# Editing a minibinder against a ribosome hibernation factor

The starting design is a 75-residue minibinder that lays one strand and one helix against the ribosome hibernation promoting factor from Dictyoglomus. Nothing here is measured: every structure and every effect on binding is a prediction.

Target sequence: MQINYVSKNVNITDNLQQYAEKKLSRLSRFFDNIENIEVLFSEEDWKDGSKRHRVEVTIKANGRIIKASEANQDFRTSIDLVVDKLETQLKRLKEKLVDKDRRAESIKEILAEKEVEEKPQVVKVKRFLLKPMDVEEAILQMELLGHDFFIFRDAETDRIGVVYKRKDGKYGLIIGEEE

Starting binder: GRFRFRFIGFDGDEEEKLELLEKVQDRANRVLEENPDYSEEQREFILIIAAMIMAMILMGATKEEVEKEIEIYLQ

Predicted starting complex, target first:
């Protein structure tokens, strides 16, 4: 597991990096195949003139991207909160992968029998992450997972789609297409 | 081919976000153009990142937050 630390307009002590590394290392308990973690430390101006300390974490695991961000009065608090978010997201992801044990085993058999090129697993994992579904199913999944957006593969067009919850409570849709 | 993202259910409250959405789209296409040897999987990965940043914009991320994400992931 590789953790890369980046800061913007703020100096990060070795002690703080060790704290983040300790907390983030716990995530390997919930997901065995974390490829890398990127951590961004930054400061933001707040309305009252104070500084907020933001921690943004991006995890790549099995070709999936998981991201969480928190800002608080200090970086250690932000780290604690962002790690809690990531744990929840990874636990939900792990539960989905377990429910697909039979499909995952079939993929392993296919990959083992075909000594095909670089990164065939990455291609197939990407297809599993973006399950084909229609927009109504994507909205339902978003609501069941408690997310504010959900990325899927549109079953009708075979294109990348995103549903999201607008501030007014309605739903929006983003569809990618190649010209 | 270039990729374009279509926004369905979009109304006037989100028109101020169009500049940022176009910036993300243009940057993602630039990354793909600068890396013609990316595999189909790597190309889809860039587009997924772009879609993720666009969702952040539509959910209310500030211009500064969006530009930081572009700098990190769509360099």
């Amino acid at each position: 597991m590789q953790i890369n630390y980046v800061s913007k307009n703020v100096n990060i002590t070795d002690n703080l990096q060790q704290y983040a590394e300790k907390k983030l290392s716990r995530l390997s308990r919930f997901f065995d195949n974390i490829e890398n973690i990127e951590v961004l430390f930054s400061e933001e101006d707040w309305k009252d003139g104070s500084k907020r300390h933001r921690v943004e974490v991006t995890i790549k695991a099995n070709g999936r991207i998981i991201k969480a961000s928190e800002a608080n009065q200090d970086f250690r608090t932000s780290i604690d909160l962002v790690v809690d978010k990531l744990e929840t997201q990874l636990k939900r992801l792990k539960e989905k992968l377990v429910d697909k044990d039979r499909r995952a085993e079939s993929i392993k058999e296919i990959l083992a029998e075909k000594e095909v090129e670089e990164k065939p697993q990455v291609v197939k994992v990407k297809r599993f992450l973006l399950k084909p579904m229609d927009v109504e199913e994507a909205i339902l999944q978003m609501e069941l997972l408690g997310h504010d957006f959900f990325i899927f593969r549109d079953a009708e067009t075979d294109r990348i789609g995103v549903v999201y919850k607008r501030k007014d409570g309605k739903y929006g849709l983003i569809i990618g297409e190649e010209e | 081919g270039r990729f374009r993202f279509r926004f369905i259910g979009f109304d006037g409250d989100e028109e101020e976000k169009l500049e940022l959405l176009e910036k993300v789209q243009d940057r993602a296409n630039r990354v793909l153009e600068e890396n013609p040897d990316y595999s189909e999987e790597q190309r889809e990965f860039i587009l997924i990142i772009a879609a993720m940043i666009m969702a952040m914009i539509l959910m209310g991320a500030t211009k500064e937050e969006v530009e930081k994400e572009i700098e990190i992931y769509l360099q």

The binder's first strand runs alongside the target's last, with binder residues R2, R4, R6 and I8 making backbone hydrogen bonds to target residues E179, E177, I175 and L173. The binder's second helix covers the neighboring surface, where L47, M52, M54, A55, L58 and M59 meet a largely hydrophobic patch formed by the target's F149, I151, I160, Y164 and I174. Salt bridges add to this, including one from binder E44 to target R153.

Each candidate makes one or two edits to the baseline, meaning the best binder so far.

## 1. G9D

Binder G9 sits in the loop after the first strand, its backbone hydrogen-bonded to target R166. Does G9D improve affinity? No, predicted affinity is steady, and the starting design remains the baseline.

The pose shifts, but D9 keeps the same backbone bond. Its acidic side chain forms no salt bridge with the arginine, which may be why it adds nothing.

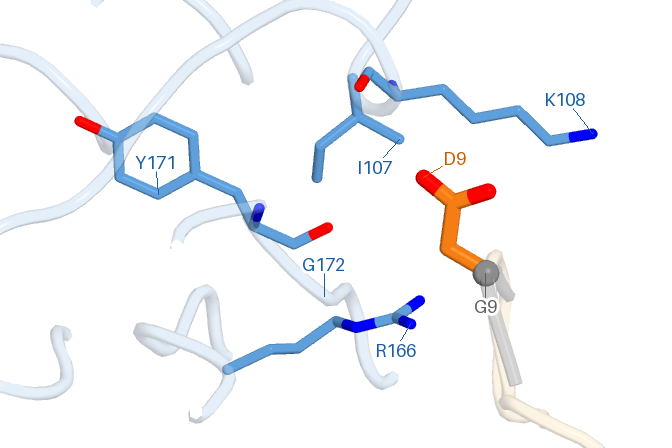
G9D near target R166, Y171 and G172, with the old binder laid onto the new pose, the old residue in gray, the new one in orange and the target's residues in blue. The close-ups each come from a single predicted structure, whose polar contacts are dashed; a bond that most other predictions lack is treated as absent in the text.

## 2. G1N and R6N

The binder's G1 only grazes target E178 and E179, while its R6 pairs with the backbone of target I175 and forms a salt bridge with E177. True or false: G1N with R6N strengthens binding? False; modelled binding is essentially unchanged, and neither edit stays.

In a shifted pose, N1 hydrogen-bonds to target E178 and N6 to E177, with the backbone pairing intact. The new bonds may simply offset the lost salt bridge.

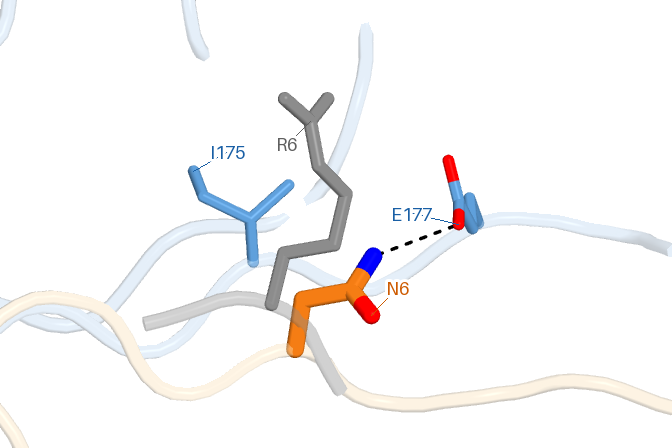
R6N beside target I175 and E177.

## 3. M56K and L58K

On the binder's second helix, M56 has no lasting contact with the target, and L58 rests against target Y164 and I174. Does the variant with M56K and L58K hold on as well as before? Yes, and it is predicted to hold even better, so it becomes the baseline.

The pose shifts, with K58 touching only Y164 and K56 finding no regular partner. These contacts don't explain the gain, and this candidate can't tell us which edit supplies it.

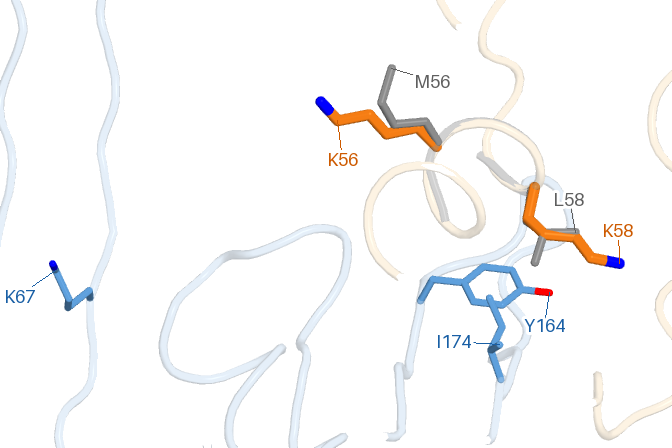
L58K and M56K with target K67, Y164 and I174.

## 4. E40K

Binder E40 lies early in the second helix and makes no consistent contact with the target. E40K: keep or toss? Keep; computed binding improves by a large margin, and the edit joins the baseline.

K40 has no steady partner either. Elsewhere, binder R43 gains a salt bridge with target E178, while binder R6 loses its own with E177. Swapping a negative charge for a positive one plausibly suits the target's acidic end, E177 to E179, though any such effect is indirect.

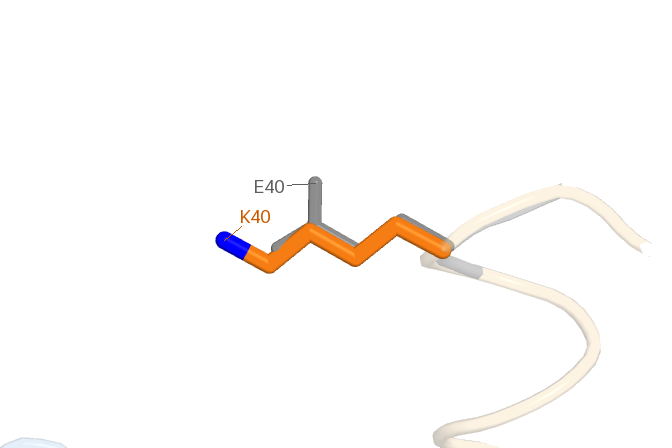
E40K, with the old binder laid onto the new pose and no target residue near enough to draw.

## 5. K58A and M59L

Binder K58 leans on target Y164, and its neighbor M59 on D148, F149 and Y164. Will K58A and M59L let the binder engage more strongly? No, it is expected to engage about as strongly, so the baseline stands.

A58 and L59 touch the same target residues as their predecessors. This end of the helix seems to tolerate some variety in side chain size and shape.

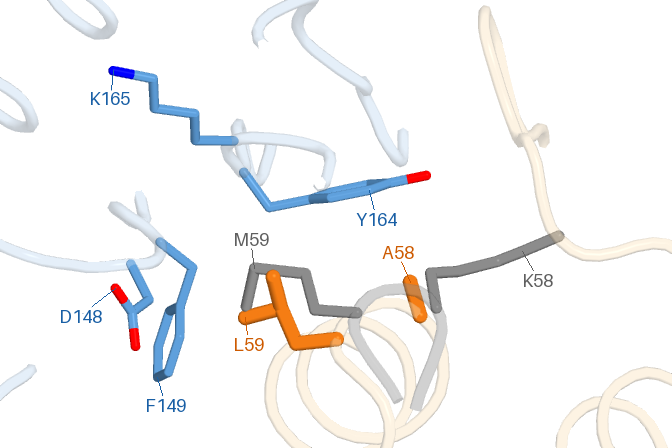
M59L and K58A against target D148, F149, Y164 and K165.

## 6. R4H and L47N

The binder's R4 pairs with the backbone of target E177 and lies against E179, while its helix residue L47 contacts target I160, G176 and E177. Do R4H and L47N improve affinity? No, predicted affinity drops, and both are discarded.

H4 preserves the pairing and adds a hydrogen bond to E179. N47 still touches I160 and bonds to the backbone of G176. A polar amide is probably a poor substitute for leucine beside I160, although the histidine could share the blame.

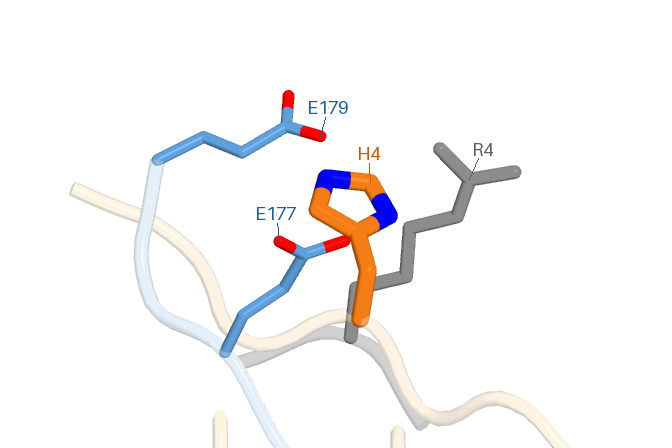
R4H alongside target E177 and E179.

## 7. R6M

In the baseline, binder R6 pairs with the backbone of target I175 and sits near another positive charge, target R159. True or false: R6M strengthens binding? False; the prediction hardly moves, and R6 stays.

Methionine removes the like-charge encounter and retains the backbone bond. Together with the earlier asparagine, this suggests that position 6 contributes mainly through its backbone.

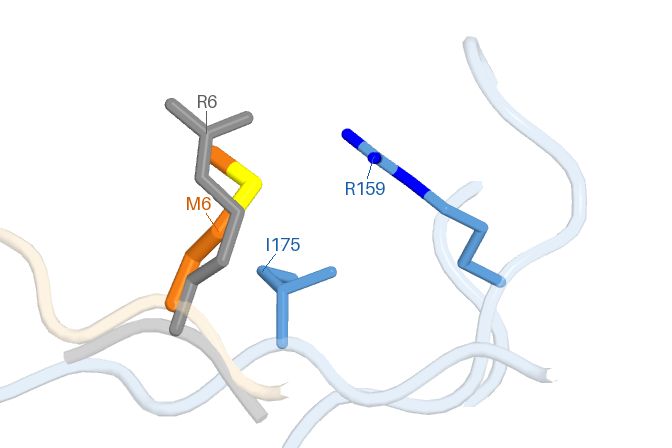
R6M near target R159 and I175.

## 8. M52F

Binder M52, midway along the second helix, nestles against target F149 and I151. Does the M52F variant hold on as well as before? No, in the model it holds on less well, so methionine remains.

F52 reaches F149 but loses I151. A flexible methionine can probably settle against both in a way that a rigid ring cannot, even though both side chains are hydrophobic.

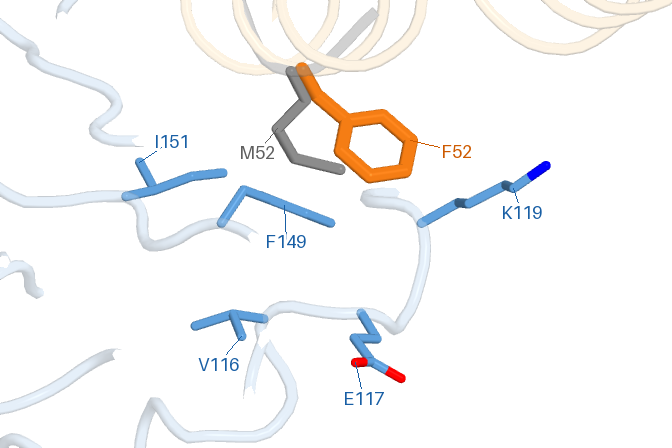
M52F among target V116, K119, F149 and I151.

## 9. A51L

Binder A51, on the same helix, only brushes target V162 and I174. A51L: keep or toss? Keep; predicted binding improves, and this is the new baseline.

L51 presses against target I160, G161, V162 and I174, and the binder's F5 and M54 regain contact with I174. The likely reason is that alanine leaves a hydrophobic space unfilled, and leucine is long enough to occupy it and bury more nonpolar surface.

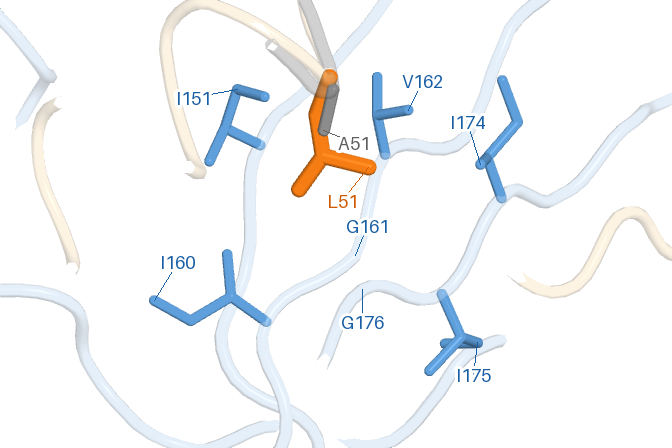
A51L with target I160, G161, V162 and I174.

## 10. K58L

Binder K58 rests on target Y164, and K58L would restore the starting residue. Will it let the binder engage more strongly? No, computed binding is about as strong, and K58 is retained.

L58 touches both Y164 and I174, while the binder's loop at positions 9 to 11 loses some contacts and gains another. Leucine and lysine look interchangeable here. That hints that M56K matters more in candidate 3, though the baseline has changed since then.

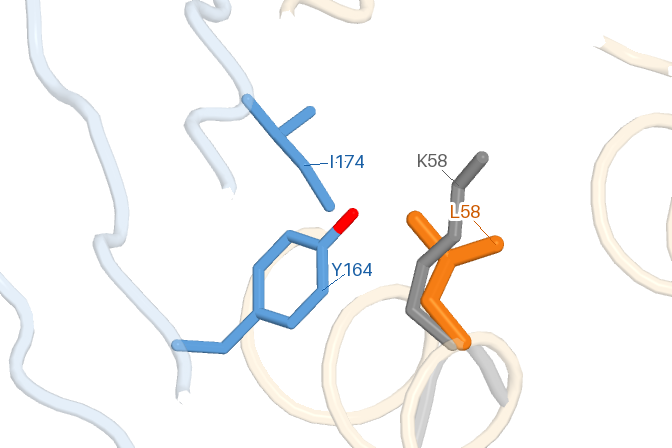
K58L beside target Y164 and I174.

## 11. G9W and Q75Y

Binder G9 now just skims target R166, and Q75, the binder's last residue, has no stable contact. Do G9W and Q75Y improve affinity? No, modelled affinity holds level, and neither is adopted.

W9 spreads across target V135, I139, Y171, G172 and L173 and makes a backbone bond to R166, while Y75 stays unengaged. Meanwhile, binder D11 loses its bond to target Y164, and binder M52 loses I151. Those losses may cancel whatever the tryptophan offers.

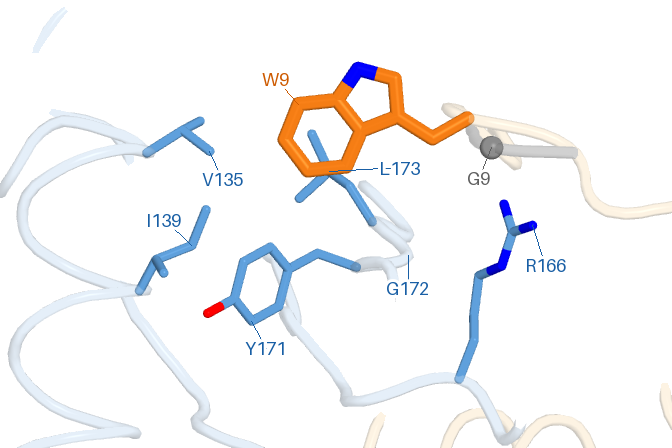
G9W among target V135, I139, R166, Y171 and L173.

## 12. F10Y and L47M

In the binder's loop, F10 makes a backbone hydrogen bond to target R166, and on its helix L47 sits against target I160 and G176. True or false: F10Y with L47M strengthens binding? False; predicted binding is much the same, and the baseline is unchanged.

Y10 loses the bond, while M47 keeps both of leucine's partners and adds E177. Methionine appears to be an acceptable hydrophobic stand-in, though the two edits could be masking each other.

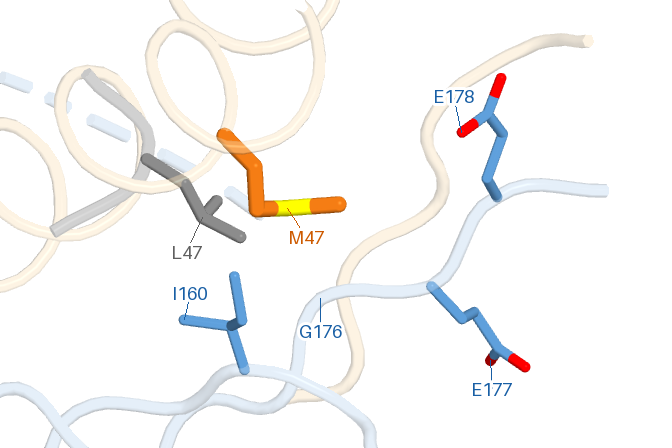
L47M next to target I160, G176, E177 and E178.

## 13. Q42E

Binder Q42, early in the second helix, has no regular partner on the target. Does the Q42E variant hold on as well as before? Yes, just as well by prediction, but without a gain it isn't carried forward.

E42 makes only glancing contact with target V125, which binder E41 now also touches. The new charge finds no salt bridge, so it probably has little to contribute.

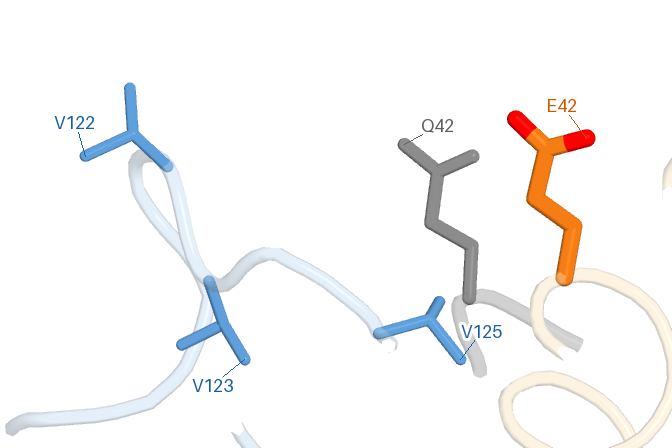
Q42E near target V122, V123 and V125.

## 14. G1K

G1, at the binder's tip, lies just within reach of target E178 and E179. G1K: keep or toss? Either, since computed binding is unaffected; the baseline keeps its glycine.

K1 lies against E178 without forming a salt bridge. A chain end may be too mobile and exposed to hold opposite charges together.

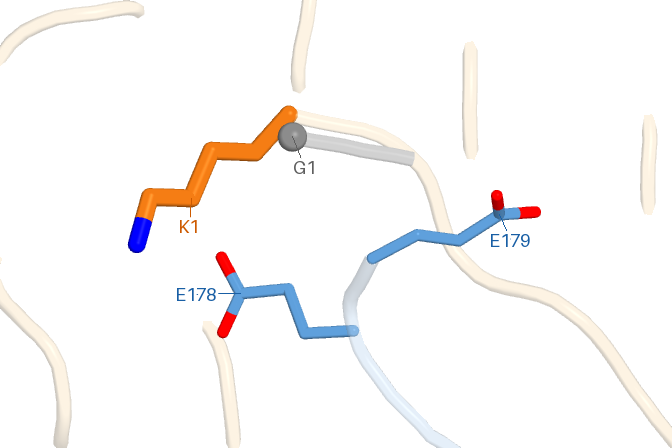
G1K beside target E178 and E179.

## 15. G1S

The next edit puts serine in place of the same lightly touching glycine. Will G1S let the binder engage more strongly? No, about as strongly in the model, so G1 stays.

S1 contacts and hydrogen-bonds to target E178, while binder F10 and D11 lose their bonds to target R166 and Y164. Asparagine, lysine and serine all reach E178 without evident benefit, suggesting that this contact is worth little.

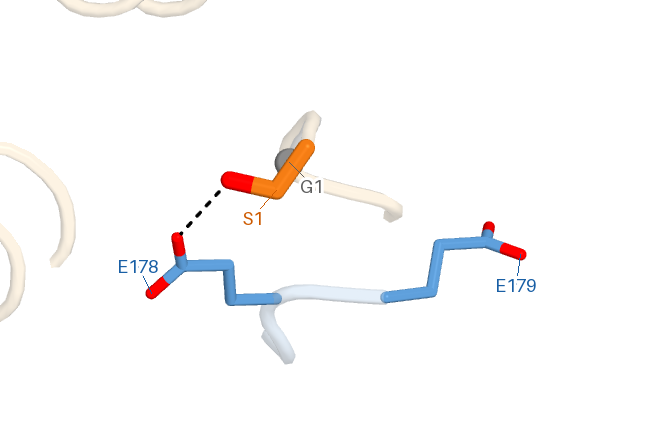
G1S with target E178 and E179.

## 16. Q75Y

Binder Q75, which has no settled contact with the target, is now edited alone. Does Q75Y improve affinity? No, expected affinity is steady, and the edit is left out.

Y75 finds no partner, which fits a position outside the interface. Binder D11 slips off target R166 and binder M52 off I151, at no apparent cost. Losing I151 may therefore be only part of the trouble with M52F.

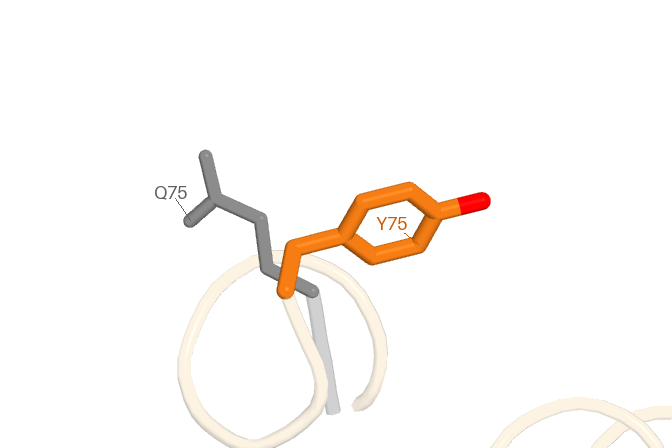
Q75Y, with the old binder overlaid on the new pose and no target residue close enough to show.

## 17. L47S and M52W

Binder L47 covers target I160 and G176, and binder M52 now meets target V116, F149 and I151. True or false: L47S with M52W strengthens binding? False; predicted binding gets far weaker, and the pair is dropped.

S47 loses its hold on the target. W52 keeps F149 but trades its other partners for K119 and P120, and binder A55 and K56 lose contact with target Y164 and F149, respectively. Serine probably uncovers hydrophobic surface while the bulky tryptophan disturbs the seating of the helix. Both ideas fit earlier candidates, but the damage can't be divided between them.

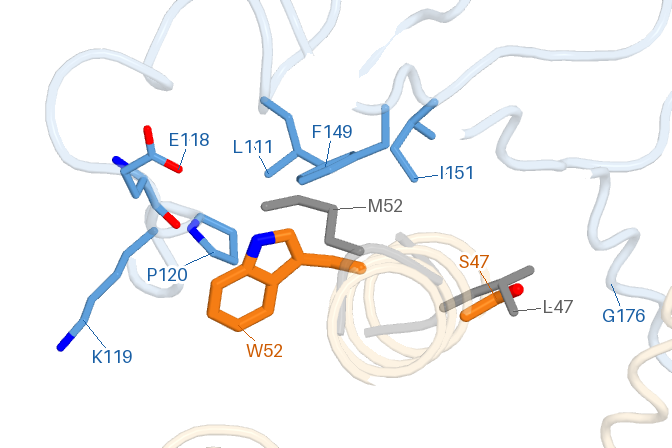
M52W and L47S with target K119, P120, F149, I151 and G176.

## 18. R4K

Binder R4 pairs with the backbone of target E177 and rests on E179, forming a salt bridge with it. Does the R4K variant hold on as well as before? Yes, it is predicted to hold just as well, and the baseline stays as it is.

K4 reproduces all of these interactions, so either long, positive side chain seems to serve.

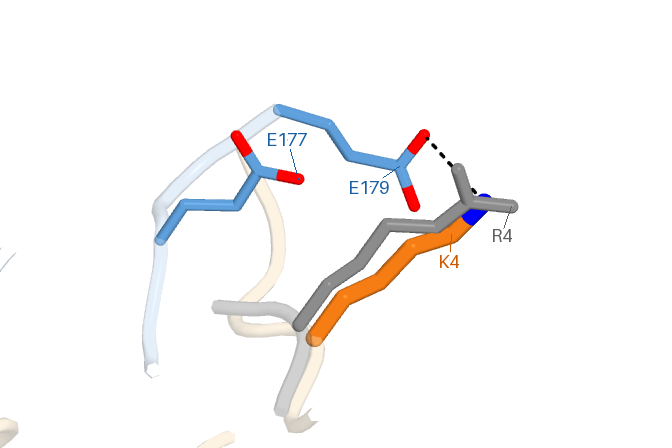
R4K alongside target E177 and E179.

## The resulting design

The best design is candidate 9, which carries E40K, A51L, M56K and L58K and is predicted to bind far better than the start, with a confidently modelled interface.

Its sequence: GRFRFRFIGFDGDEEEKLELLEKVQDRANRVLEENPDYSKEQREFILIIALMIMAKIKMGATKEEVEKEIEIYLQ

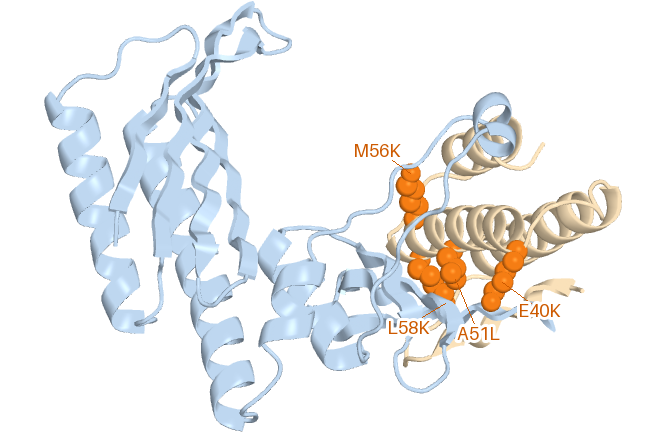
The whole final complex, with the target in pale blue, the binder in pale orange and the side chains that differ from the start as orange spheres.

## What this target wants

The predictions favor a binder that pairs a strand with target residues L173 to E179 and covers the adjacent hydrophobic patch with a helix. On the strand, binder positions 2, 4, 6 and 8 supply the backbone bonds, while F5 and F7 lie against target I174. Arginine or lysine suits position 4, opposite target E179, and position 6 is permissive.

On the helix, the favored side chains are hydrophobic but not aromatic. Leucine at 51 reaches target I160, V162 and I174, methionine at 52 fits against F149 and I151, and leucine or methionine at 47 covers I160. Positions 58 and 59, near target Y164, allow more variety. Around this core, binder R43 and E44 form salt bridges with target E178 and R153. Lysine is strongly favored over glutamate at 40 despite having no steady contact, and the lysines at 56 and 58 help when introduced together.

The predictions argue against an aromatic ring at binder position 52 and probably against a short polar residue at 47, although that appears only in paired edits. Extra contacts from the binder's first residue or from loop position 9 bring no predicted gain.